A binder for this site on L-dopachrome isomerase from Desulfovibrionaceae faced a mixed chemical problem. Aromatic and aliphatic side chains shared the surface with charged ones, so covering the oily groups also meant finding partners for the charges or leaving them access to water.

The target sequence: MPYVRVETNAQIVDENFVADLSKLTAEKVGKPEAYVMISVHGGVNMSFGGTAAPCALLTLKSLGLQAAQCKELSAVLCGFMGDKLSIPADRIYVEMDTHDREMFGWNGNTFG

The starting design, an antibody Fv: VH: QVQLVQSGAEVKKPGASVKVSCKGSGYTFTDYYIHWVRQAPGQRLEWIGEIYPASGSTYYNQKFKGRVTLTVDISASTAYMELSSLRSEDTAVYYCARARVDPFLGIWLDVWGQGTLVTVSS VL: DVVMTQSPLSLPVTPGEPASISCRSSQSLVDDYGNDVLNWYLQKPGQSPQLLIYGVSNRASGVPDRFSGSGSGTDFTLKISRVEAEDVGVYYCMQQVGLESTFGQGTKVEIK

Computed backbone of the complex, before any changes:
């Protein structure tokens, strides 16, 4: 893990969106891209501030993610969404979490 | 047999650039990172950077950022390291290595190329 | 930067005798997954480096069982239970907890 999920009402037509987000996530979280998972959900029925103008929710999860990293990660992810989809940063939520190793699994096991 | 075969020795003048190739065989080239490491005469190993052939993603040692470029040609199963603005202290043997990556065990360089001597002299 | 310090830097040995090489890191090598990530390489005279030990204690394919690795946190050890003539060369420890990797200075093992 890291894992990034994107939910947006914008249409995602850039064939490189997932690949570019995967590279950015690896670099900015500081982990091998081989550990990175990306899922993208465009065209979602969403609103923000009572309107259906372009908006997004990004969820980033990574083992050992520190609160000190989160300000930069939020800025970087918002910048990515602005560059790729023209979504204004003030219409983007970024939710960032970590997990206990014992409660996160991979390859049929946990890291605890 | 997993192998990495590098291009031959190079002699360059200060200010020039060098491009070293690293051809992988005996495995699926896009499944593994390629790392680059150098060793100046009598010195320790020094990590230069990495490239993930599946995506072209790179990460560089900050010491070399701005002067090094890592690329791949997937159809040729070949990685390249280009180092620009060469200086005499860039004289070294340059190695490519295949990296294994496992969340339980970390990252390790399991197969190394034979090395490419780059000599920078006036 | 994670600084890796090896001791001793020169290790003359008699064939058949044990040898022990220490590697200390300036910060913990426990990654976000809870694993100590420390590797050992051997560079024989005139050759490229070769992997000996990965993930602290796992022998690479073809490495004899006289080689063993141990340690945790910041202190790691490579042991050779009975040194043979082909074991001469420079031994390097290596870490890559994050995206950047660093090597120790090397320990030159030679027959006295």
């Amino acid at each position: 893990m890291p894992y990034v999920r994107v939910e947006t009402n914008a249409q995602i037509v850039d064939e490189n969106f997932v690949a570019d987000l995967s590279k950015l996530t690896a670099e900015k979280v500081g982990k091998p891209e081989a550990y990175v998972m990306i899922s993208v959900h465009g065209g979602v029925n969403m609103s923000f501030g009572g309107t259906a103008a372009p908006c997004a929710l990004l969820t980033l999860k990574s083992l050992g993610l520190q609160a000190a990293q989160c300000k930069e990660l939020s800025a970087v992810l918002c910048g990515f969404m602005g560059d790729k989809l023209s979504i204004p940063a003030d219409r983007i939520y970024v939710e960032m979490d970590t997990h206990d190793r014992e409660m996160f699994g991979w390859n049929g096991n946990t890291f605890g | 047999q997993v192998q990495l075969v590098q291009s031959g020795a190079e002699v360059k003048k200060p200010g020039a650039s060098v491009k070293v190739s690293c051809k992988g065989s005996g495995y699926t080239f896009t499944d593994y990172y390629i790392h680059w490491v150098r060793q100046a005469p009598g010195q320790r190993l020094e990590w230069i950077g990495e490239i993930y052939p599946a995506s072209g993603s790179t990460y560089y040692n900050q010491k070399f950022k701005g002067r090094v470029t890592l690329t791949v040609d997937i159809s040729a199963s070949t990685a390249y390291m280009e180092l620009s603005s060469l200086r005499s202290e860039d004289t070294a043997v340059y190695y490519c290595a295949r990296a294994r990556v496992d969340p339980f065990l970390g990252i390790w360089l399991d197969v190394w190329g034979q090395g490419t001597l780059v000599t920078v002299s006036s | 930067d994670v600084v890796m310090t090896q001791s001793p830097l020169s290790l003359p040995v008699t064939p058949g005798e044990p040898a022990s090489i220490s590697c200390r890191s300036s910060q913990s090598l426990v990654d976000d997954y809870g694993n100590d990530v420390l590797n050992w390489y051997l560079q024989k005279p005139g050759q490229s480096p070769q992997l000996l030990i990965y993930g602290v204690s796992n022998r690479a394919s073809g490495v004899p069982d006289r080689f063993s690795g141990s340690g945790s946190g910041t202190d790691f050890t490579l042991k050779i239970s009975r040194v043979e003539a082909e074991d001469v060369g420079v031994y390097y420890c290596m870490q890559q907890v994050g995206l950047e990797s660093t090597f120790g200075q090397g320990t030159k093992v030679e027959i006295k």

All structures and changes in binding described here came from computation, with none measured in an experiment. Binder residues are marked VH or VL and numbered sequentially along each chain. Each round began from the best design so far, called the template.

## Round 1: VH 55

Changing S to F at VH position 55 gave a far poorer predicted binder. In CDR-H2, the serine had hydrogen-bonded to target E33 and, through its backbone, to target K23. Phenylalanine has no hydroxyl and needs much more room, so crowding was a plausible cause, though the variant could not be placed reliably on the target.

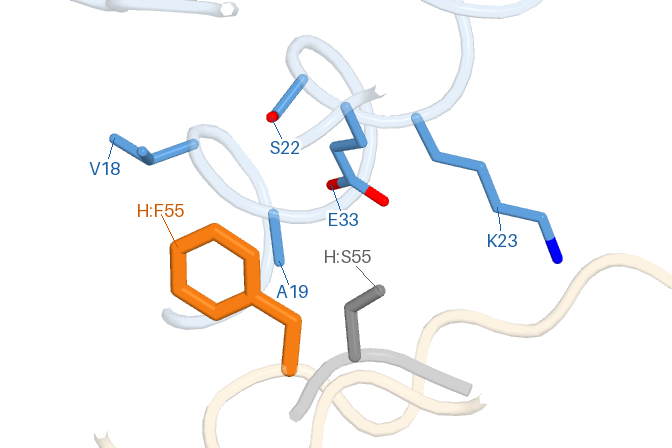
S to F at VH position 55, with the old side chain in gray, the new one in orange and target residues, including K23 and E33, in blue. Each close-up shows one of several predicted models, with close polar atoms joined by dashes; the text counts only contacts that most of the models share.

## Round 2: VH 55 and VL 99

Together, S to T at VH position 55 and L to V at VL position 99 were computed to be unfavorable. The leucine had rested against target G30 and K31. Valine's shorter reach or threonine's extra methyl might have disturbed the fit, but the modelled complex was too uncertain to say, and neither substitution was tested alone.

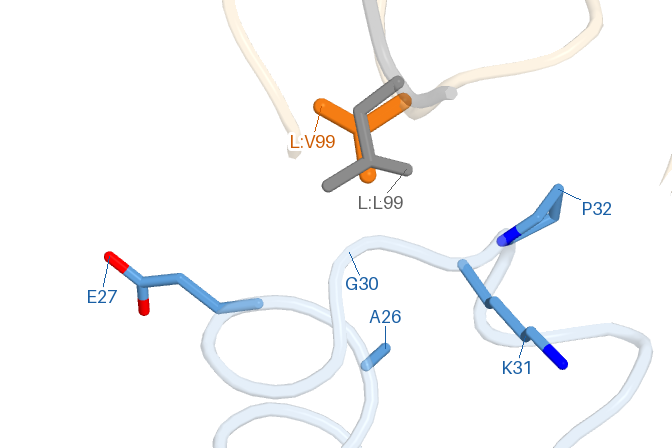
L to V at VL position 99, near target E27, G30 and K31.

## Round 3: VH 57 and VL 33

Combining S to D at VH position 57 with Y to D at VL position 33 brought a large predicted loss. The serine had hydrogen-bonded to target E33, while the tyrosine had bonded to the backbone of target M1 and lain against Y35, L63 and F111. No dependable pose emerged. Placing one carboxylate beside a glutamate and another among hydrophobic groups could each have been costly. The starting design remained the template.

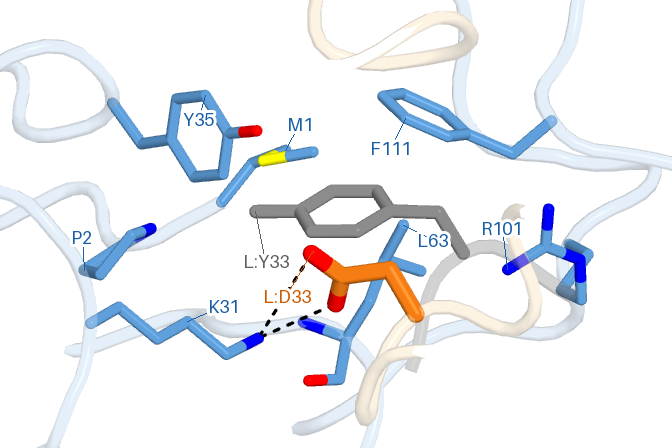
Y to D at VL position 33, among target M1, Y35, L63 and F111.

## Round 4: VH 59 and VL 33

Y to F at VH position 59, paired with Y to N at VL position 33, made a better predicted binder. Where VH Y59 had touched target E27, phenylalanine also reached K23, A26 and E33, perhaps because a less polar ring suited the carbon portions of these helical residues. VL N33 kept the hydrogen bond to target M1 and the contacts with L63 and F111, but gave up Y35.

Other contacts shifted too. For example, VH T58 gained a backbone hydrogen bond to target K23 and VH D102 met target W106, while VH Y33 and VH S55 lost hydrogen bonds to target E33. Neither substitution could be credited alone, and both entered the template.

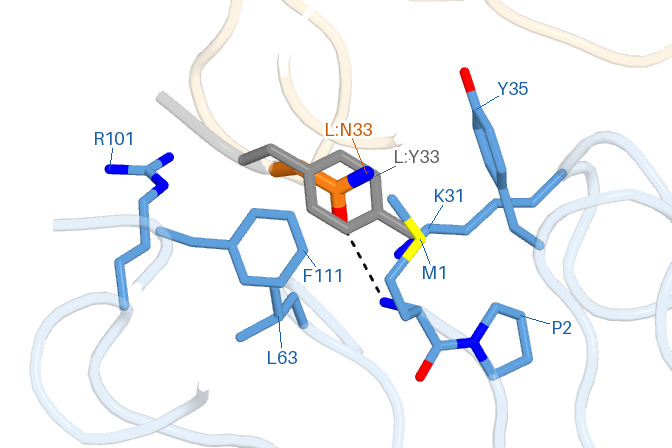
Y to N at VL position 33, with target M1, Y35, L63 and F111.

## Round 5: VH 103

P to M at VH position 103 was a predicted gain and was carried forward. In CDR-H3, proline had touched target M1, Y35, W106 and F111. Methionine kept only the aromatic partners, and VL N33 lost touch with target L63. The benefit may therefore have come from a closer fit, with a flexible, sulfur-containing chain settling against the rings.

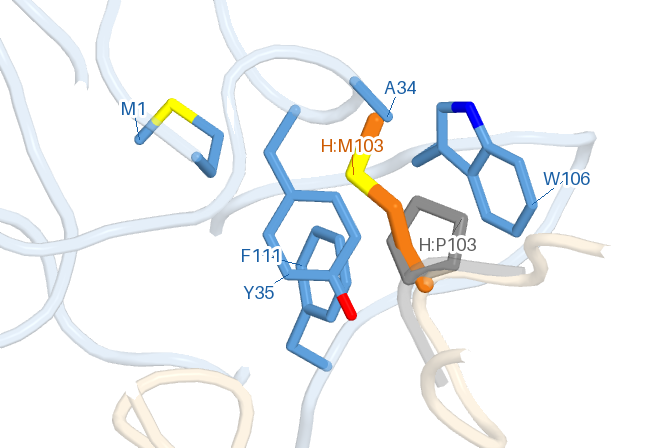
P to M at VH position 103, beside target Y35, W106 and F111.

## Round 6: VL 31

Replacing D with Q at VL position 31 left predicted binding essentially unchanged. Aspartate had only grazed target Y35 and R101, whereas glutamine leaned on Y35 and hydrogen-bonded to it. A backbone hydrogen bond to target R101 also passed from VL D32 to VL N33. The added bond may only have repaid the cost of displacing water, and the substitution was not kept.

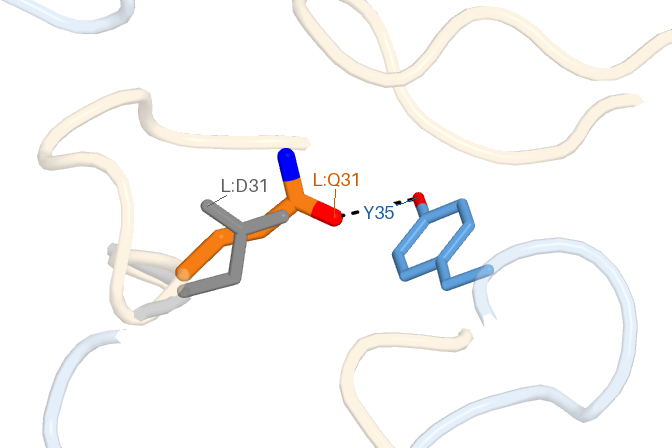
D to Q at VL position 31, next to target Y35.

## Round 7: VL 32

The variant with D to K at VL position 32 was far inferior by the score. Aspartate had formed a salt bridge with target K31, touched L63 and G64, and made a backbone hydrogen bond to R101. Reversing its charge probably turned attraction into repulsion, although no trustworthy pose was available to show it.

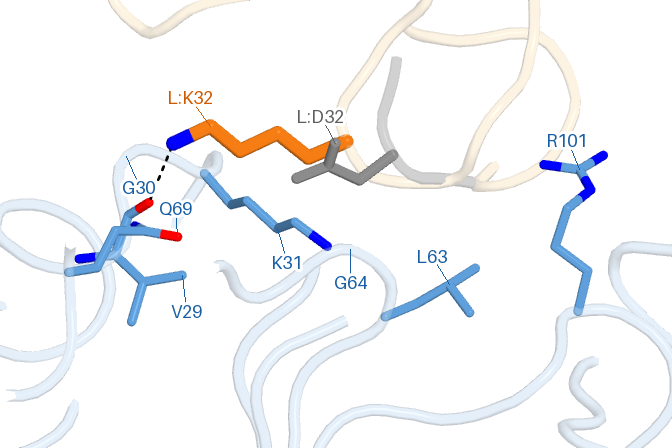
D to K at VL position 32, with target K31, L63, G64 and R101.

## Round 8: VH 102

D to L at VH position 102 was computed to be strongly unfavorable. Aspartate had lain against target W106, normally a reasonable neighbor for leucine, so that contact did not explain the result. The variant's placement was unresolved; one possibility was that aspartate helped shape CDR-H3.

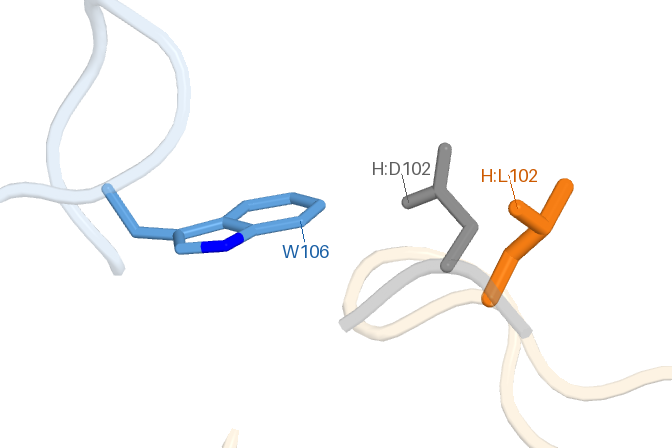
D to L at VH position 102, beside target W106.

## Round 9: VH 106

A large predicted loss followed G to L at VH position 106. Glycine had merely brushed target Y35, and the variant had no well-defined binding arrangement. Glycine fits tight spaces and adopts backbone angles that other residues resist, and either property could have mattered here.

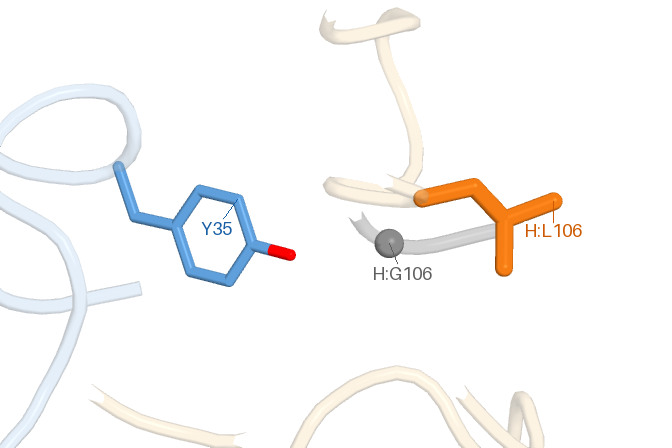
G to L at VH position 106, near target Y35, with the variant laid onto the earlier design's pose.

## Round 10: VH 59 and VH 106

F to K at VH position 59, together with G to M at VH position 106, produced a much poorer predicted binder. The complex could not be modelled with confidence. Lysine replaced a ring lying against target K23, A26 and E27, while methionine again put bulk in place of the glycine near target Y35. The latter echoed round 9, but the two effects could not be separated.

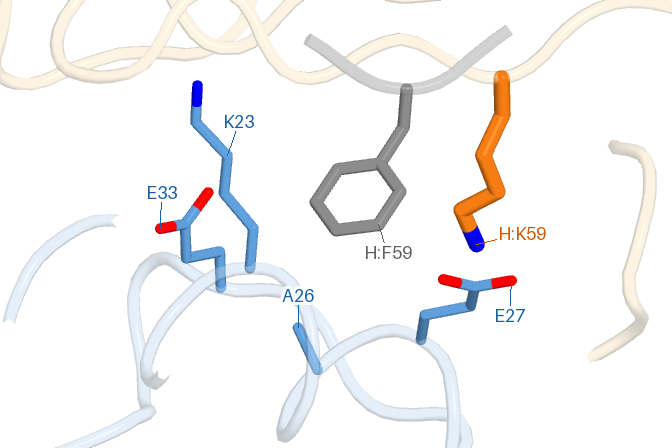
F to K at VH position 59, with target K23, A26, E27 and E33.

## Round 11: VL 96

Q to R at VL position 96 was computed to be favorable and joined the template. This CDR-L3 glutamine had made no consistent target contact, and arginine only skimmed target P32. So faint a contact did not account for the gain, which might have reflected longer-range electrostatics or support for neighboring loops.

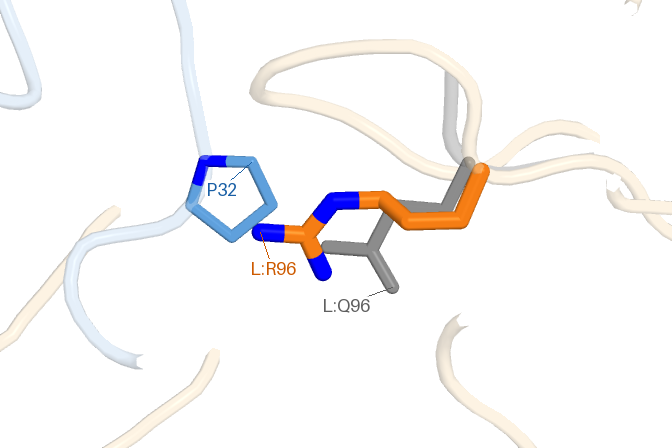
Q to R at VL position 96, near target P32.

## Round 12: VL 33

With N to F at VL position 33, the design was inferior by the score. By this stage asparagine rested only on target F111. Phenylalanine added M1, Y35 and L63, but VH F104 lost contact with target T110. A ring here may have nudged the neighboring interface out of place despite touching more of the target.

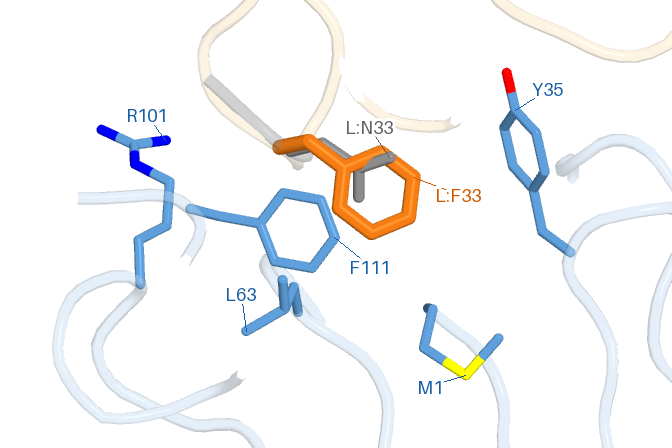
N to F at VL position 33, among target M1, Y35, L63 and F111.

## Round 13: VH 103

M to W at VH position 103 gave a predicted loss. Tryptophan retained target Y35, W106 and F111 and added M1, while VH Y33 came away from target A34. Like the original proline, the rigid indole perhaps adapted to the aromatic patch less readily than methionine did.

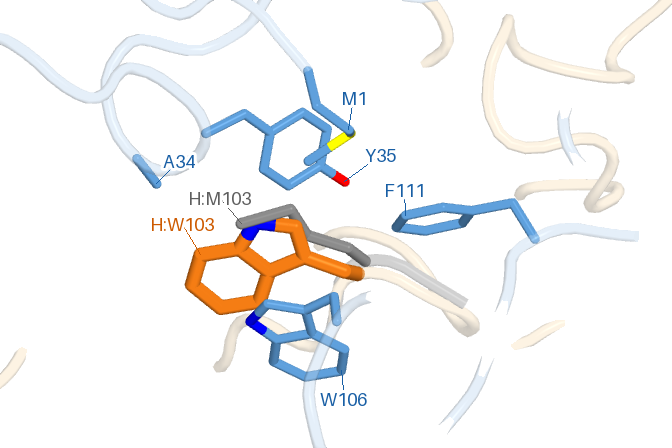
M to W at VH position 103, with target M1, Y35, W106 and F111.

## Round 14: VH 58

T to E at VH position 58 was computed to be roughly neutral and was not adopted. Glutamate preserved the backbone hydrogen bond to target K23 and added a salt bridge with it. The cost of desolvating and ordering the charged side chains may have cancelled their attraction.

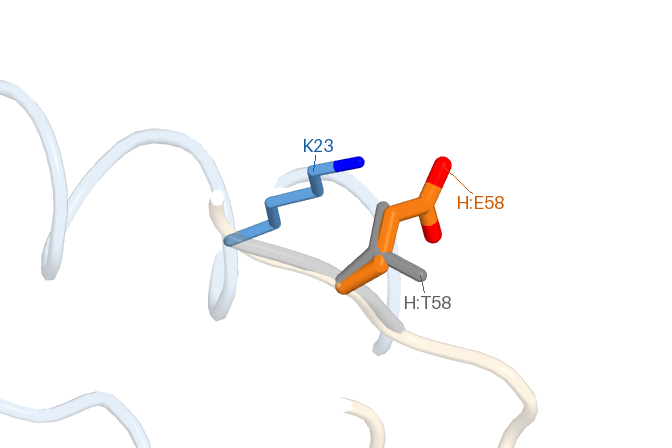
T to E at VH position 58, beside target K23.

## The final design

The best design was the template from round 11, a far better predicted binder than the start, with a confidently modelled interface. It carried Y to F at VH position 59, P to M at VH position 103, Y to N at VL position 33 and Q to R at VL position 96.

Its sequence: VH: QVQLVQSGAEVKKPGASVKVSCKGSGYTFTDYYIHWVRQAPGQRLEWIGEIYPASGSTFYNQKFKGRVTLTVDISASTAYMELSSLRSEDTAVYYCARARVDMFLGIWLDVWGQGTLVTVSS VL: DVVMTQSPLSLPVTPGEPASISCRSSQSLVDDNGNDVLNWYLQKPGQSPQLLIYGVSNRASGVPDRFSGSGSGTDFTLKISRVEAEDVGVYYCMQRVGLESTFGQGTKVEIK

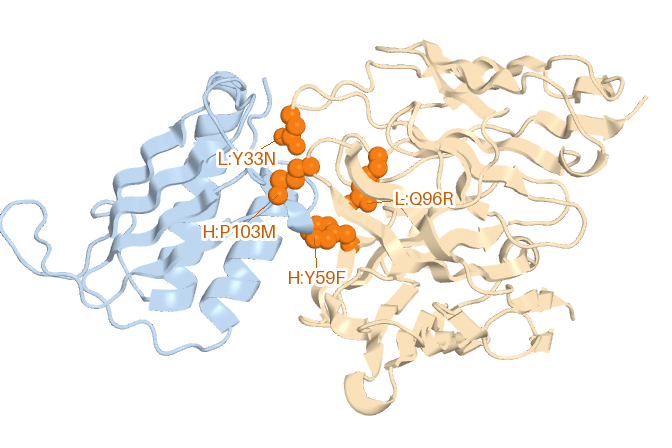
The whole final complex, with the target in pale blue, the binder in pale orange and side chains that differ from the start as orange spheres.

The predictions favored hydrophobic side chains on the target's aromatic patch of Y35, W106 and F111, supplied by VH V101, M103 and F104, with flexible methionine preferred to proline or tryptophan. They also favored an acid at VL 32, facing target K31. VH F59, lying along target K23, A26 and E27, was favored jointly with the compact VL N33. Arginine was preferred to glutamine at VL 96, for reasons the contacts left open.

The same predictions favored keeping serine at VH 55, aspartate at VH 102 and glycine at VH 106, and avoiding bulky hydrophobic residues at those positions, a positive charge at VL 32 and phenylalanine at VL 33. Extra contacts alone were a poor guide, since neither a new hydrogen bond at VL 31 nor a new salt bridge at VH 58 improved predicted binding.